# Reading a Designed Interface on a Streptomyces Recombinase Family Protein

The surface covered by this binder mixes greasy patches with charge. Leucines, a methionine and an isoleucine offer apolar contacts, several arginines invite acidic partners, and a few aspartates would repel them. Beside these lies an extended loop near the start of the chain. The target is a recombinase family protein from Streptomyces, and the chain shown may be one domain of it. The binder is a 77-residue minibinder with three helices.

Target sequence: MKTLLASTHLRPPARLGSRVTGGRPPALTAETPVQPTARIDTADLRARREADLDRALARLADAGTAVRVGRYSLVARHQDPTDRLAETQAMIHRRGWTAPITTFDEPGVRDPALRPQMARLFAALDADEIHGIVAVSQADICLLRDMYAHTLAILRARGGFLALARDEISS

Starting binder sequence: NSFFDLFTEEELKEMYREYAEVNGIEVNEERLEELVEIMKEAMKEVDEEQKEGKFTEFEYEDLFFDKFEERIEEFLQ

In silico complex, binder last:
């Protein structure tokens, strides 16, 4: 289905739960001739990520396959990644998963598909060496919602998932 | 209406904290409200240019980050 989309003229209050950004435009006036592009709601992004995760986990459970993940983070050149790696490790341990790959990229490349270590994880997913990627937060992937949604679509197309130690920021 | 109009100021502060964390930037909590205003100004500039038909929706997020990063570089000196 095409997402037509509304921008979210919003609406000052951020009390919208699952309101789709492709929701209803206000009544049209002569002052708004350009159709607004639909905005993706953060709650919708979390729901997409969780649905893809649940689907992948169900498939692996049906196959009796232990879940293997790539641990990923953005790490600035001068930064010690210890606390962020510990946060993802705690999640991986709690889920009973293993992490045969731990890697990172330096920040500065906004599109995850252009980052060398994320590309390595995509290749590992294609090779069935891992089944998903674990990061700390959406910021390790992309804070811009359209590009983040595109990354989720790439993972879904490859049968994979993204899991986050911290959920997407939402109102 | 920008991508960030759907967020409260506290959510914008949290987005900045996560941005700063992955970029290795120390967060000055006393100045977060100024930073939120910089985010909002960058969003408004890009939103106005989009409404004028100057670029497509696929360019929006890159242009926002370009404007945001320029502004915060001066702020973080």

Every structure and every binding effect described here was computed, not measured.

In the starting model, binder helix 1 lay along target Ile169, and its Glu21 formed salt bridges with target Arg84 and Arg166. On helix 3, binder Asp62, Asp66 and Glu69 surrounded target Arg110, while Glu61 reached the backbone of target Arg145 and Asp146. Each mutant below was built on the best design so far, which at first was this one.

## Mutant 1

This mutant combined p.Glu11Ser + p.Asp66Gly + p.Glu69Asp. It was disfavored by the calculation, so the starting design was kept. On helix 1, Glu11 had packed against target Ile169 and Ser170; Ser11 kept only a hydrogen bond to the Ser170 backbone. On helix 3, Gly66 lost the salt bridge to target Arg110, whereas Asp69 preserved its own. Lost charge pairing at position 66 may have contributed, but the three effects cannot be separated.

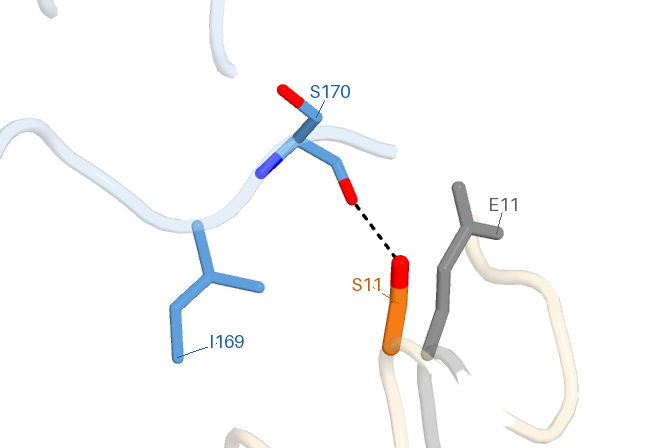
Close-up of p.Glu11Ser, with the old side chain in gray, the new one in orange, and target residues Ile169 and Ser170 in blue. The close-ups each come from a single predicted structure, whose polar contacts are dashed; some don't hold up in repeat predictions, and the text doesn't count them.

## Mutant 2

Next came p.Glu14Gln + p.Glu61Thr + p.Asp62Thr, again on the starting design. The modelled interaction got weaker, and the mutant was set aside. Gln14 still packed on target Ile169. On helix 3, Thr61 lost the hydrogen bonds to the backbone of Arg145 and Asp146, and Thr62 lost the salt bridge with Arg110. Threonine carries no charge to offer an arginine, which probably hurt here.

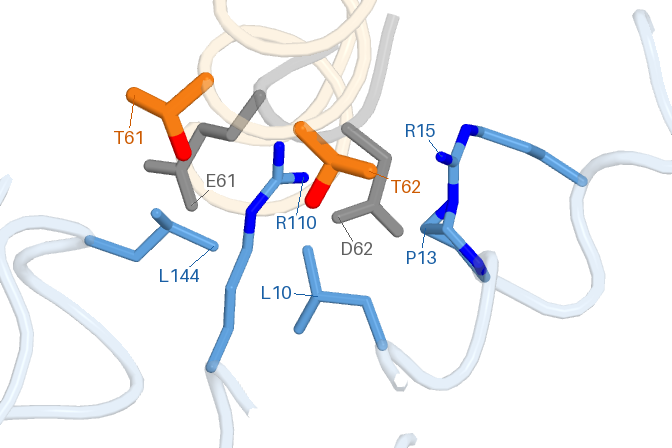
Close-up of p.Glu61Thr and p.Asp62Thr, with target residues including Arg110 and Leu144.

## Mutant 3

The starting design then received p.Ser2Thr + p.Met15Tyr + p.Phe65Val. This was predicted to be strongly deleterious, and nothing was carried forward. Residue 2, in the first loop, touched no target residue before or after. Tyr15 kept the contact with target Ile169 and added Leu143. Val65, on helix 3, still met Arg110 and Leu144, though a smaller side chain probably covers them less fully. The contacts alone do not account for so large a drop.

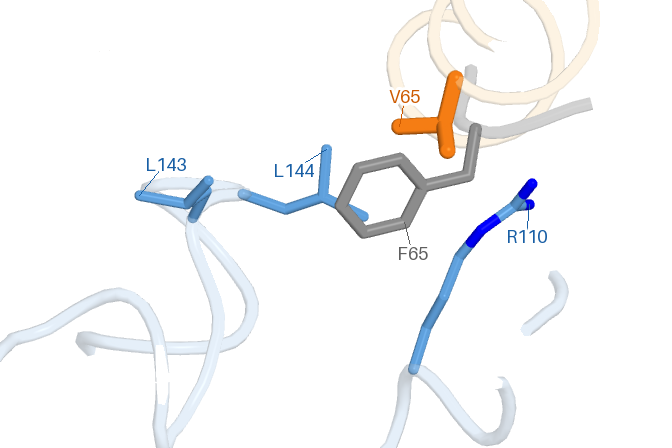
Close-up of p.Phe65Val, with target residues Arg110, Leu143 and Leu144.

## Mutant 4

Here the changes were p.Leu6Gly + p.Glu14Gln + p.Asn28Asp. The combination was favored by the calculation and became the best design so far. Its listed contacts hardly explain why. Position 6, in the first loop, made only marginal contact either way, Asp28 sat in a loop away from the target, and Gln14 stayed on target Ile169. The pose did shift, moving binder Met15 from Ile169 to Leu143. Credit belongs to the group.

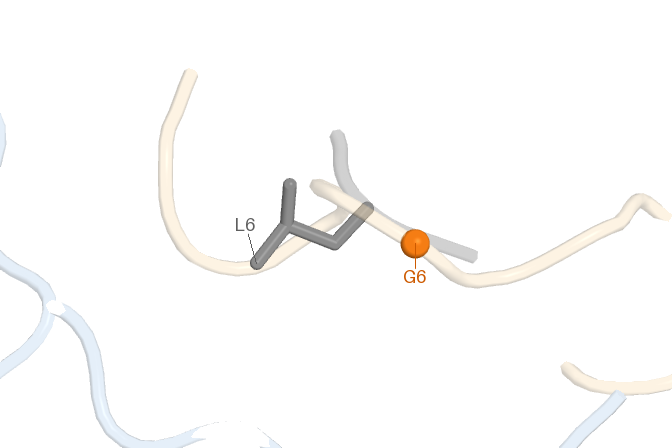
Close-up of p.Leu6Gly, where no target residue is close enough to be drawn.

## Mutant 5

Onto that new best went p.Glu11Asp + p.Met15Lys + p.Glu61Leu. The calculation disfavored it heavily, and the best design so far stood. Glu11 had touched target Ile169, Ser170 and Ser171, Met15 had packed on Leu143, and Glu61 had paired with Arg145. No reliable pose emerged for the mutant, so its new contacts cannot be read, and this trial alone cannot say which mutation did the damage.

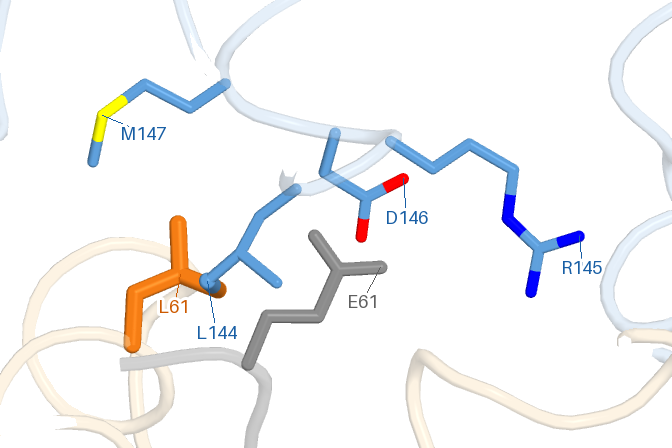
Close-up of p.Glu61Leu, with target residues Leu144, Arg145, Asp146 and Met147.

## Mutant 6

A single mutation, p.Glu61Leu, was tested on the same background. By itself it was predicted to be strongly deleterious, and it was not kept. Glu61 had formed a salt bridge with target Arg145 and hydrogen bonds to the backbone of Arg145 and Asp146. Leu61 packed on Arg110, Leu144 and Met147 instead. The likely reason is that an apolar side chain cannot replace those polar interactions. This one change could therefore account for much of the previous mutant's failure.

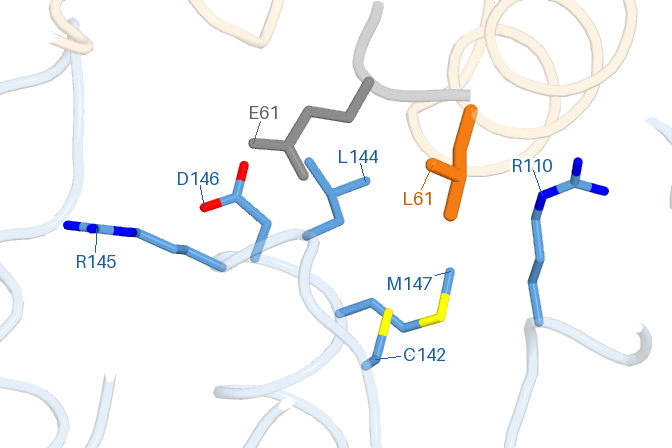
Close-up of p.Glu61Leu on its own, with target residues including Arg110, Leu144, Arg145 and Met147.

## Mutant 7

The next set was p.Glu18Gln + p.Phe58Val + p.Phe65Met. The modelled interaction became weaker, leaving the best design so far unchanged. Gln18, on helix 1, actually gained hydrogen bonds to target Ser137 and the Ala139 backbone. On helix 3, Met65 held on to Arg110 and Leu144, but Val58 lost the contact Phe58 had made with Pro12. That lost contact is one possible cost, as valine is smaller than phenylalanine.

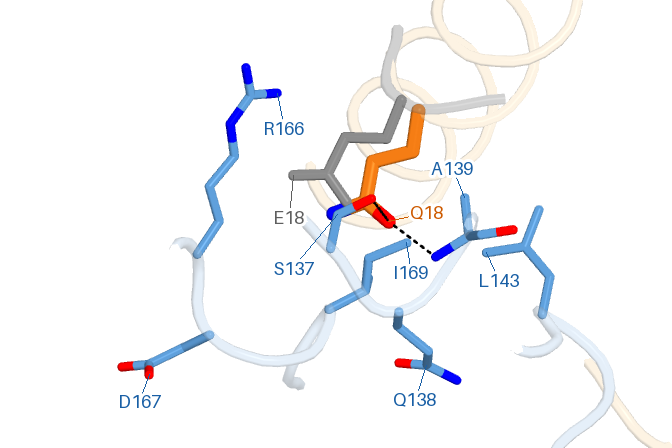
Close-up of p.Glu18Gln, with target residues including Ser137, Ala139 and Ile169.

## Mutant 8

One mutation was made in the first loop: p.Phe7Tyr. It was predicted to be beneficial and was carried forward. Phe7 had only grazed target Thr42, Arg145 and Ile169. Tyr7 packed on Leu144 and Arg145, and its side chain hydrogen-bonded to the Arg145 backbone. The added hydroxyl, which phenylalanine lacks, probably explains the gain, although the whole pose also moved.

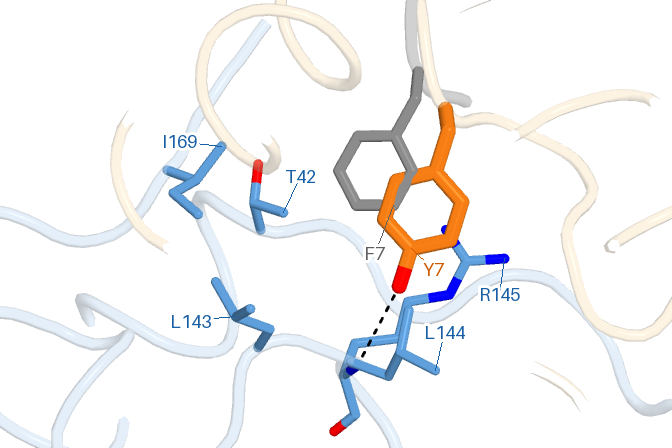
Close-up of p.Phe7Tyr, with target residues including Leu144, Arg145 and Ile169.

## Mutant 9

With Tyr7 in place, p.Gly6Ile + p.Gln14Glu + p.Asn23Tyr followed. The calculation disfavored this trio, and none of it was retained. Tyr23, at the end of helix 1, kept target Pro107 and gained a hydrogen bond to the Gly108 backbone, while Glu14 still met Ile169. Ile6 moved onto Ala38, and nearby Tyr7 lost Leu144. A bulky residue at position 6 may have disturbed the loop, but that remains a guess.

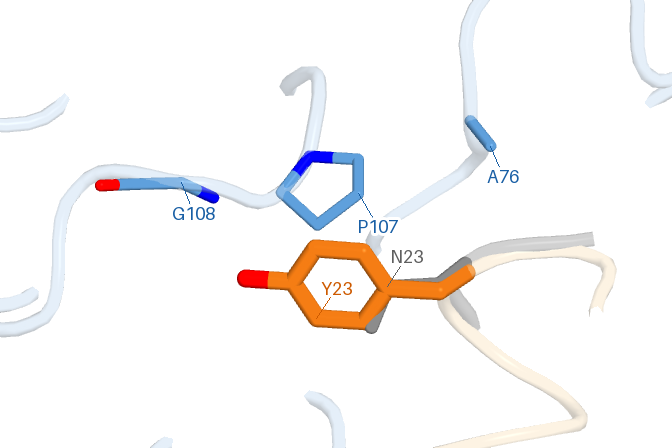
Close-up of p.Asn23Tyr, with target residues Ala76, Pro107 and Gly108.

## Mutant 10

This mutant carried p.Glu21Ala + p.Glu57Val + p.Asp62Gly. It was predicted to be deleterious, so the Tyr7 design remained the reference. Ala21 gave up helix 1's salt bridges with target Arg84 and Arg166, and Gly62 lost contact with Arg110. Val57, at the start of helix 3, did gain Val34 and Met147. Removing a negative charge that faced two arginines is a plausible cause, though not an isolated one.

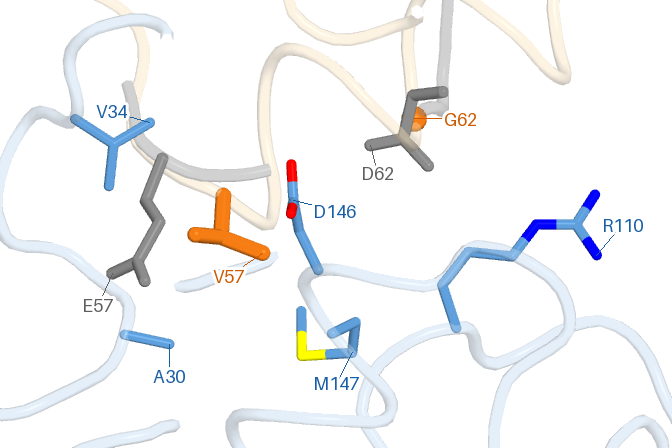
Close-up of p.Glu57Val and p.Asp62Gly, with target residues including Val34, Arg110 and Met147.

## Mutant 11

Four mutations came together: p.Glu18Asp + p.Val22Ile + p.Glu57Leu + p.Glu61Thr. Calculated binding improved, and all four were carried forward. Ile22 kept target Leu74 and Ala139 and added Pro107 and Asp140. Leu57, where Glu57 had barely met Val34, packed on Asp146, Met147 and His150. Asp18 kept Ala139 but lost Ile169, and Thr61 traded hydrogen bonds for packing on Arg110, Leu144 and Met147. Extra apolar contact from Ile22 and Leu57 may outweigh those losses.

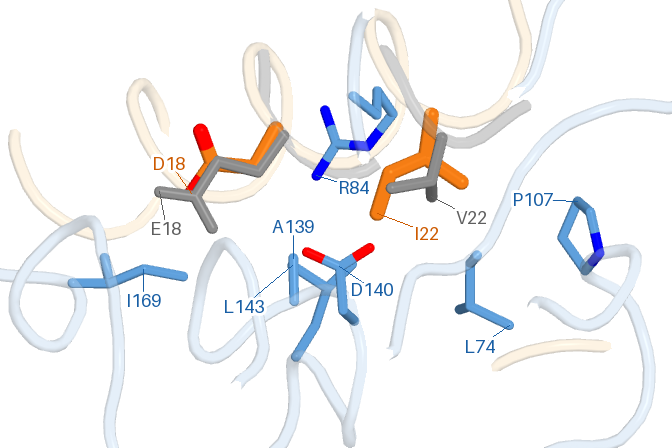
Close-up of p.Val22Ile and p.Glu18Asp, with target residues including Leu74, Pro107, Ala139 and Asp140.

## Mutant 12

The new background then took p.Phe3Met + p.Phe58Ser + p.Asp62Thr. The set was favored by the calculation and became the best design so far. Met3, in the first loop, extended its contact from target Pro36 to Val34 and Gln35. Ser58 gave up Met147 but hydrogen-bonded to Asp111, a polar partner that phenylalanine's side chain could not satisfy. Thr62 packed on Arg110, which Asp62 had by now barely touched. The benefit is shared among the three.

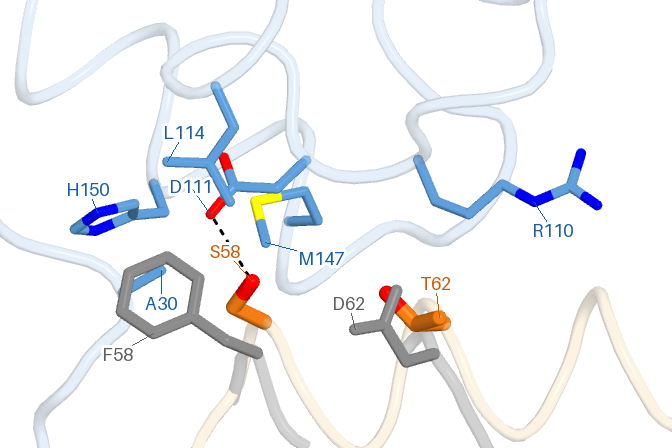
Close-up of p.Phe58Ser and p.Asp62Thr, with target residues including Arg110, Asp111 and Met147.

## Mutant 13

In the loop before helix 3, p.Phe55Leu was tried alone. It was predicted to be neutral and was not adopted. Residue 55 met target Val34 through a backbone-to-backbone hydrogen bond, which survived the change. Because the side chain was not part of that contact, its identity probably matters little to the target.

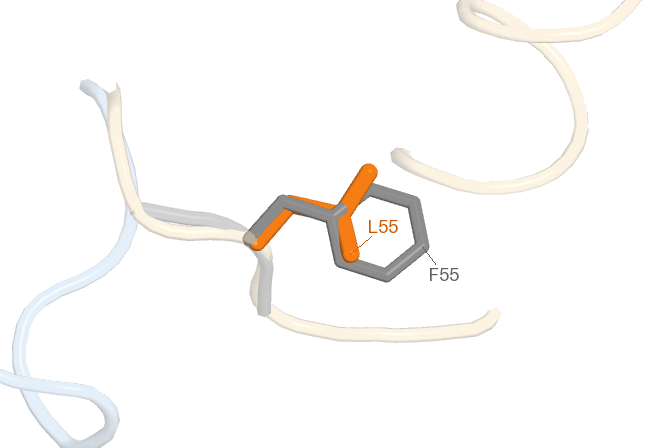
Close-up of p.Phe55Leu, where no target residue is close enough to be drawn.

## Mutant 14

At the start of helix 2, the mutation was p.Glu30Asp. The calculation showed essentially no change, and Glu30 stayed. Neither side chain touched the target, and both are acidic, which fits the flat result. Elsewhere, Tyr60 lost its contact with target Asp146 while Glu10 gained one with Ser171.

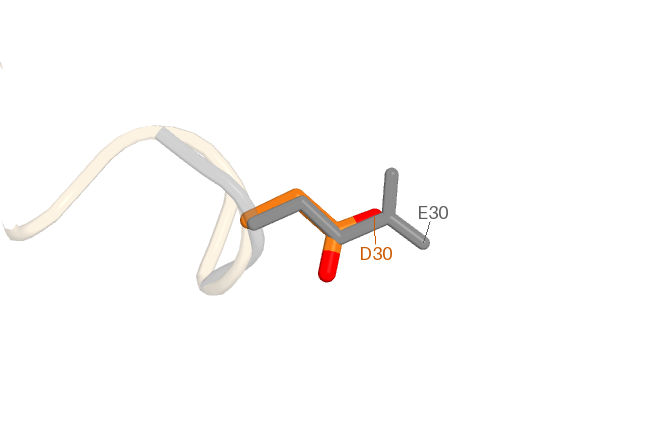
Close-up of p.Glu30Asp, where no target residue is close enough to be drawn.

## Mutant 15

The same helix 2 change returned in p.Glu30Asp + p.Ile38Leu + p.Phe65Leu. Predicted binding was about level with the best design so far, which was retained. Positions 30 and 38 faced away from the target. Leu65 kept Arg110 and Leu143 but lost Leu144, so a fairly large apolar side chain seems able to stand in for the aromatic ring here.

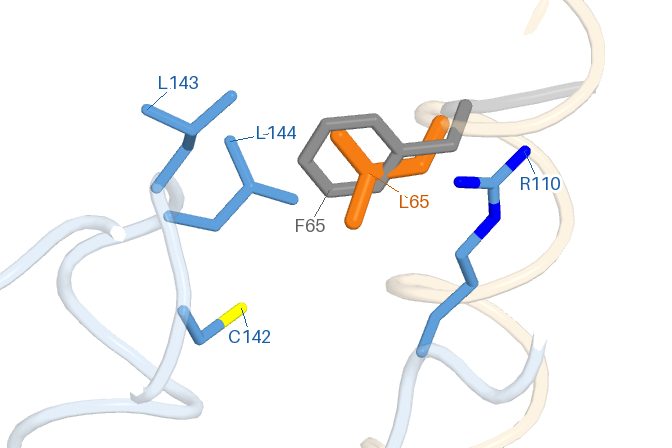
Close-up of p.Phe65Leu, with target residues Arg110, Cys142, Leu143 and Leu144.

## Mutant 16

A charge reversal on helix 2 was next, p.Arg31Glu. It too was predicted to be neutral, and Arg31 was kept. Neither residue contacted the target, so even a reversed charge probably had little to act on at this distance.

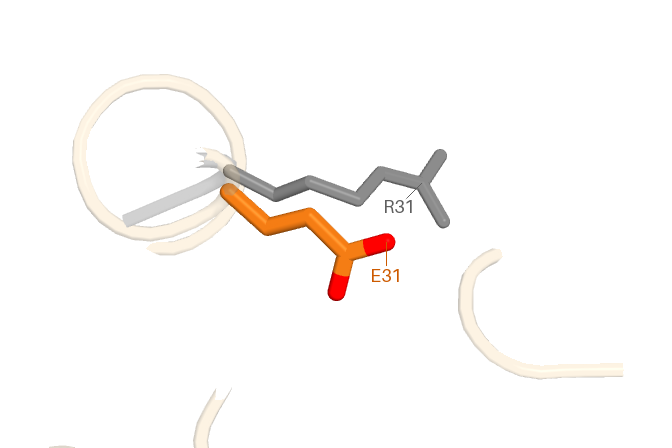
Close-up of p.Arg31Glu, where no target residue is close enough to be drawn.

## Mutant 17

The last mutant joined p.Met3Ile + p.Tyr7Met + p.Gln14Arg + p.Ile22Thr. The modelled interaction got weaker, and the mutant was rejected. Ile3 left the 34–36 loop of the target for Leu144. Met7 lost the hydrogen bond to the Arg145 backbone, and Thr22 lost Arg84 and Pro107. Arg14 gained a hydrogen bond to the Asp167 backbone. Losing Tyr7's polar contact probably mattered, but four changes share the result.

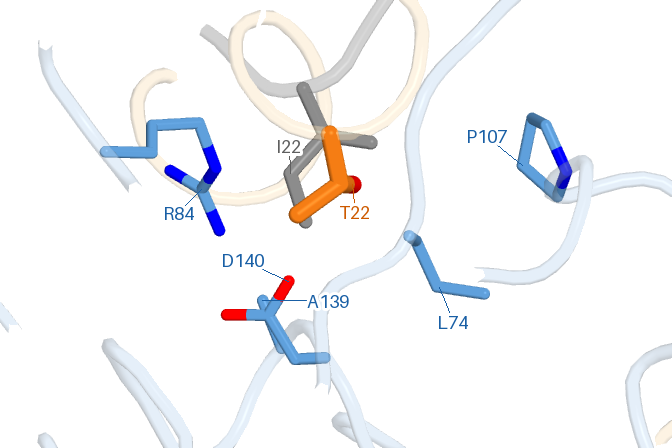
Close-up of p.Ile22Thr, with target residues including Leu74, Arg84, Pro107 and Ala139.

## The final design

The best design overall was mutant 12, predicted to bind far better than the starting design.

Final binder sequence: NSMFDGYTEEELKQMYRDYAEINGIEVDEERLEELVEIMKEAMKEVDEEQKEGKFTLSEYTTLFFDKFEERIEEFLQ

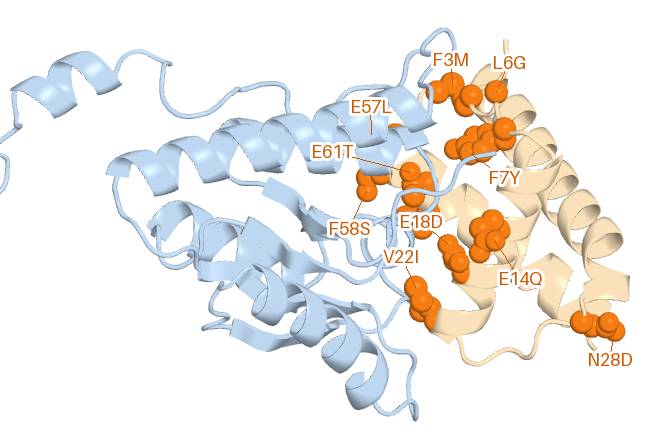
The whole final complex, with the target in pale blue, the binder in pale orange, and side chains that differ from the start shown as orange spheres.

## What this target wants from a binder

The clearest lessons come from single mutations. At position 7, the predictions favor tyrosine over phenylalanine, a ring that can also hydrogen-bond to the backbone of target Arg145. At position 61, leucine is to be avoided; glutamate served the earlier designs, and threonine was accepted later, alongside other changes.

The remaining advice is less certain, because the mutations came in groups. Helix 1 appears to want acids facing the target's arginines: Glu11 near Arg145 and Glu21 between Arg84 and Arg166. Position 22 favors a branched apolar residue, isoleucine, against Leu74, Pro107 and Ala139; threonine appeared only in a weaker mutant. At position 14, glutamine on Ile169 fared better than glutamate or arginine, always in company.

On helix 3, Leu57 suits the Met147 and His150 patch, and Ser58 suits Asp111. Asp66 and Glu69 pair with Arg110, and glycine at 66 looks risky. Position 62 depends on context: threonine accompanied a loss when it replaced a salt-bridged aspartate, and a gain when that bridge was already gone. Position 65 tolerated leucine, while valine and methionine appeared only in weaker groups.

In the first loop, Met3 covers residues 34–36 of the target, and glycine at 6 fared better than isoleucine. Positions 30, 31 and 55 offer little leverage through their side chains, so the predictions favor spending mutations where the binder actually meets the target.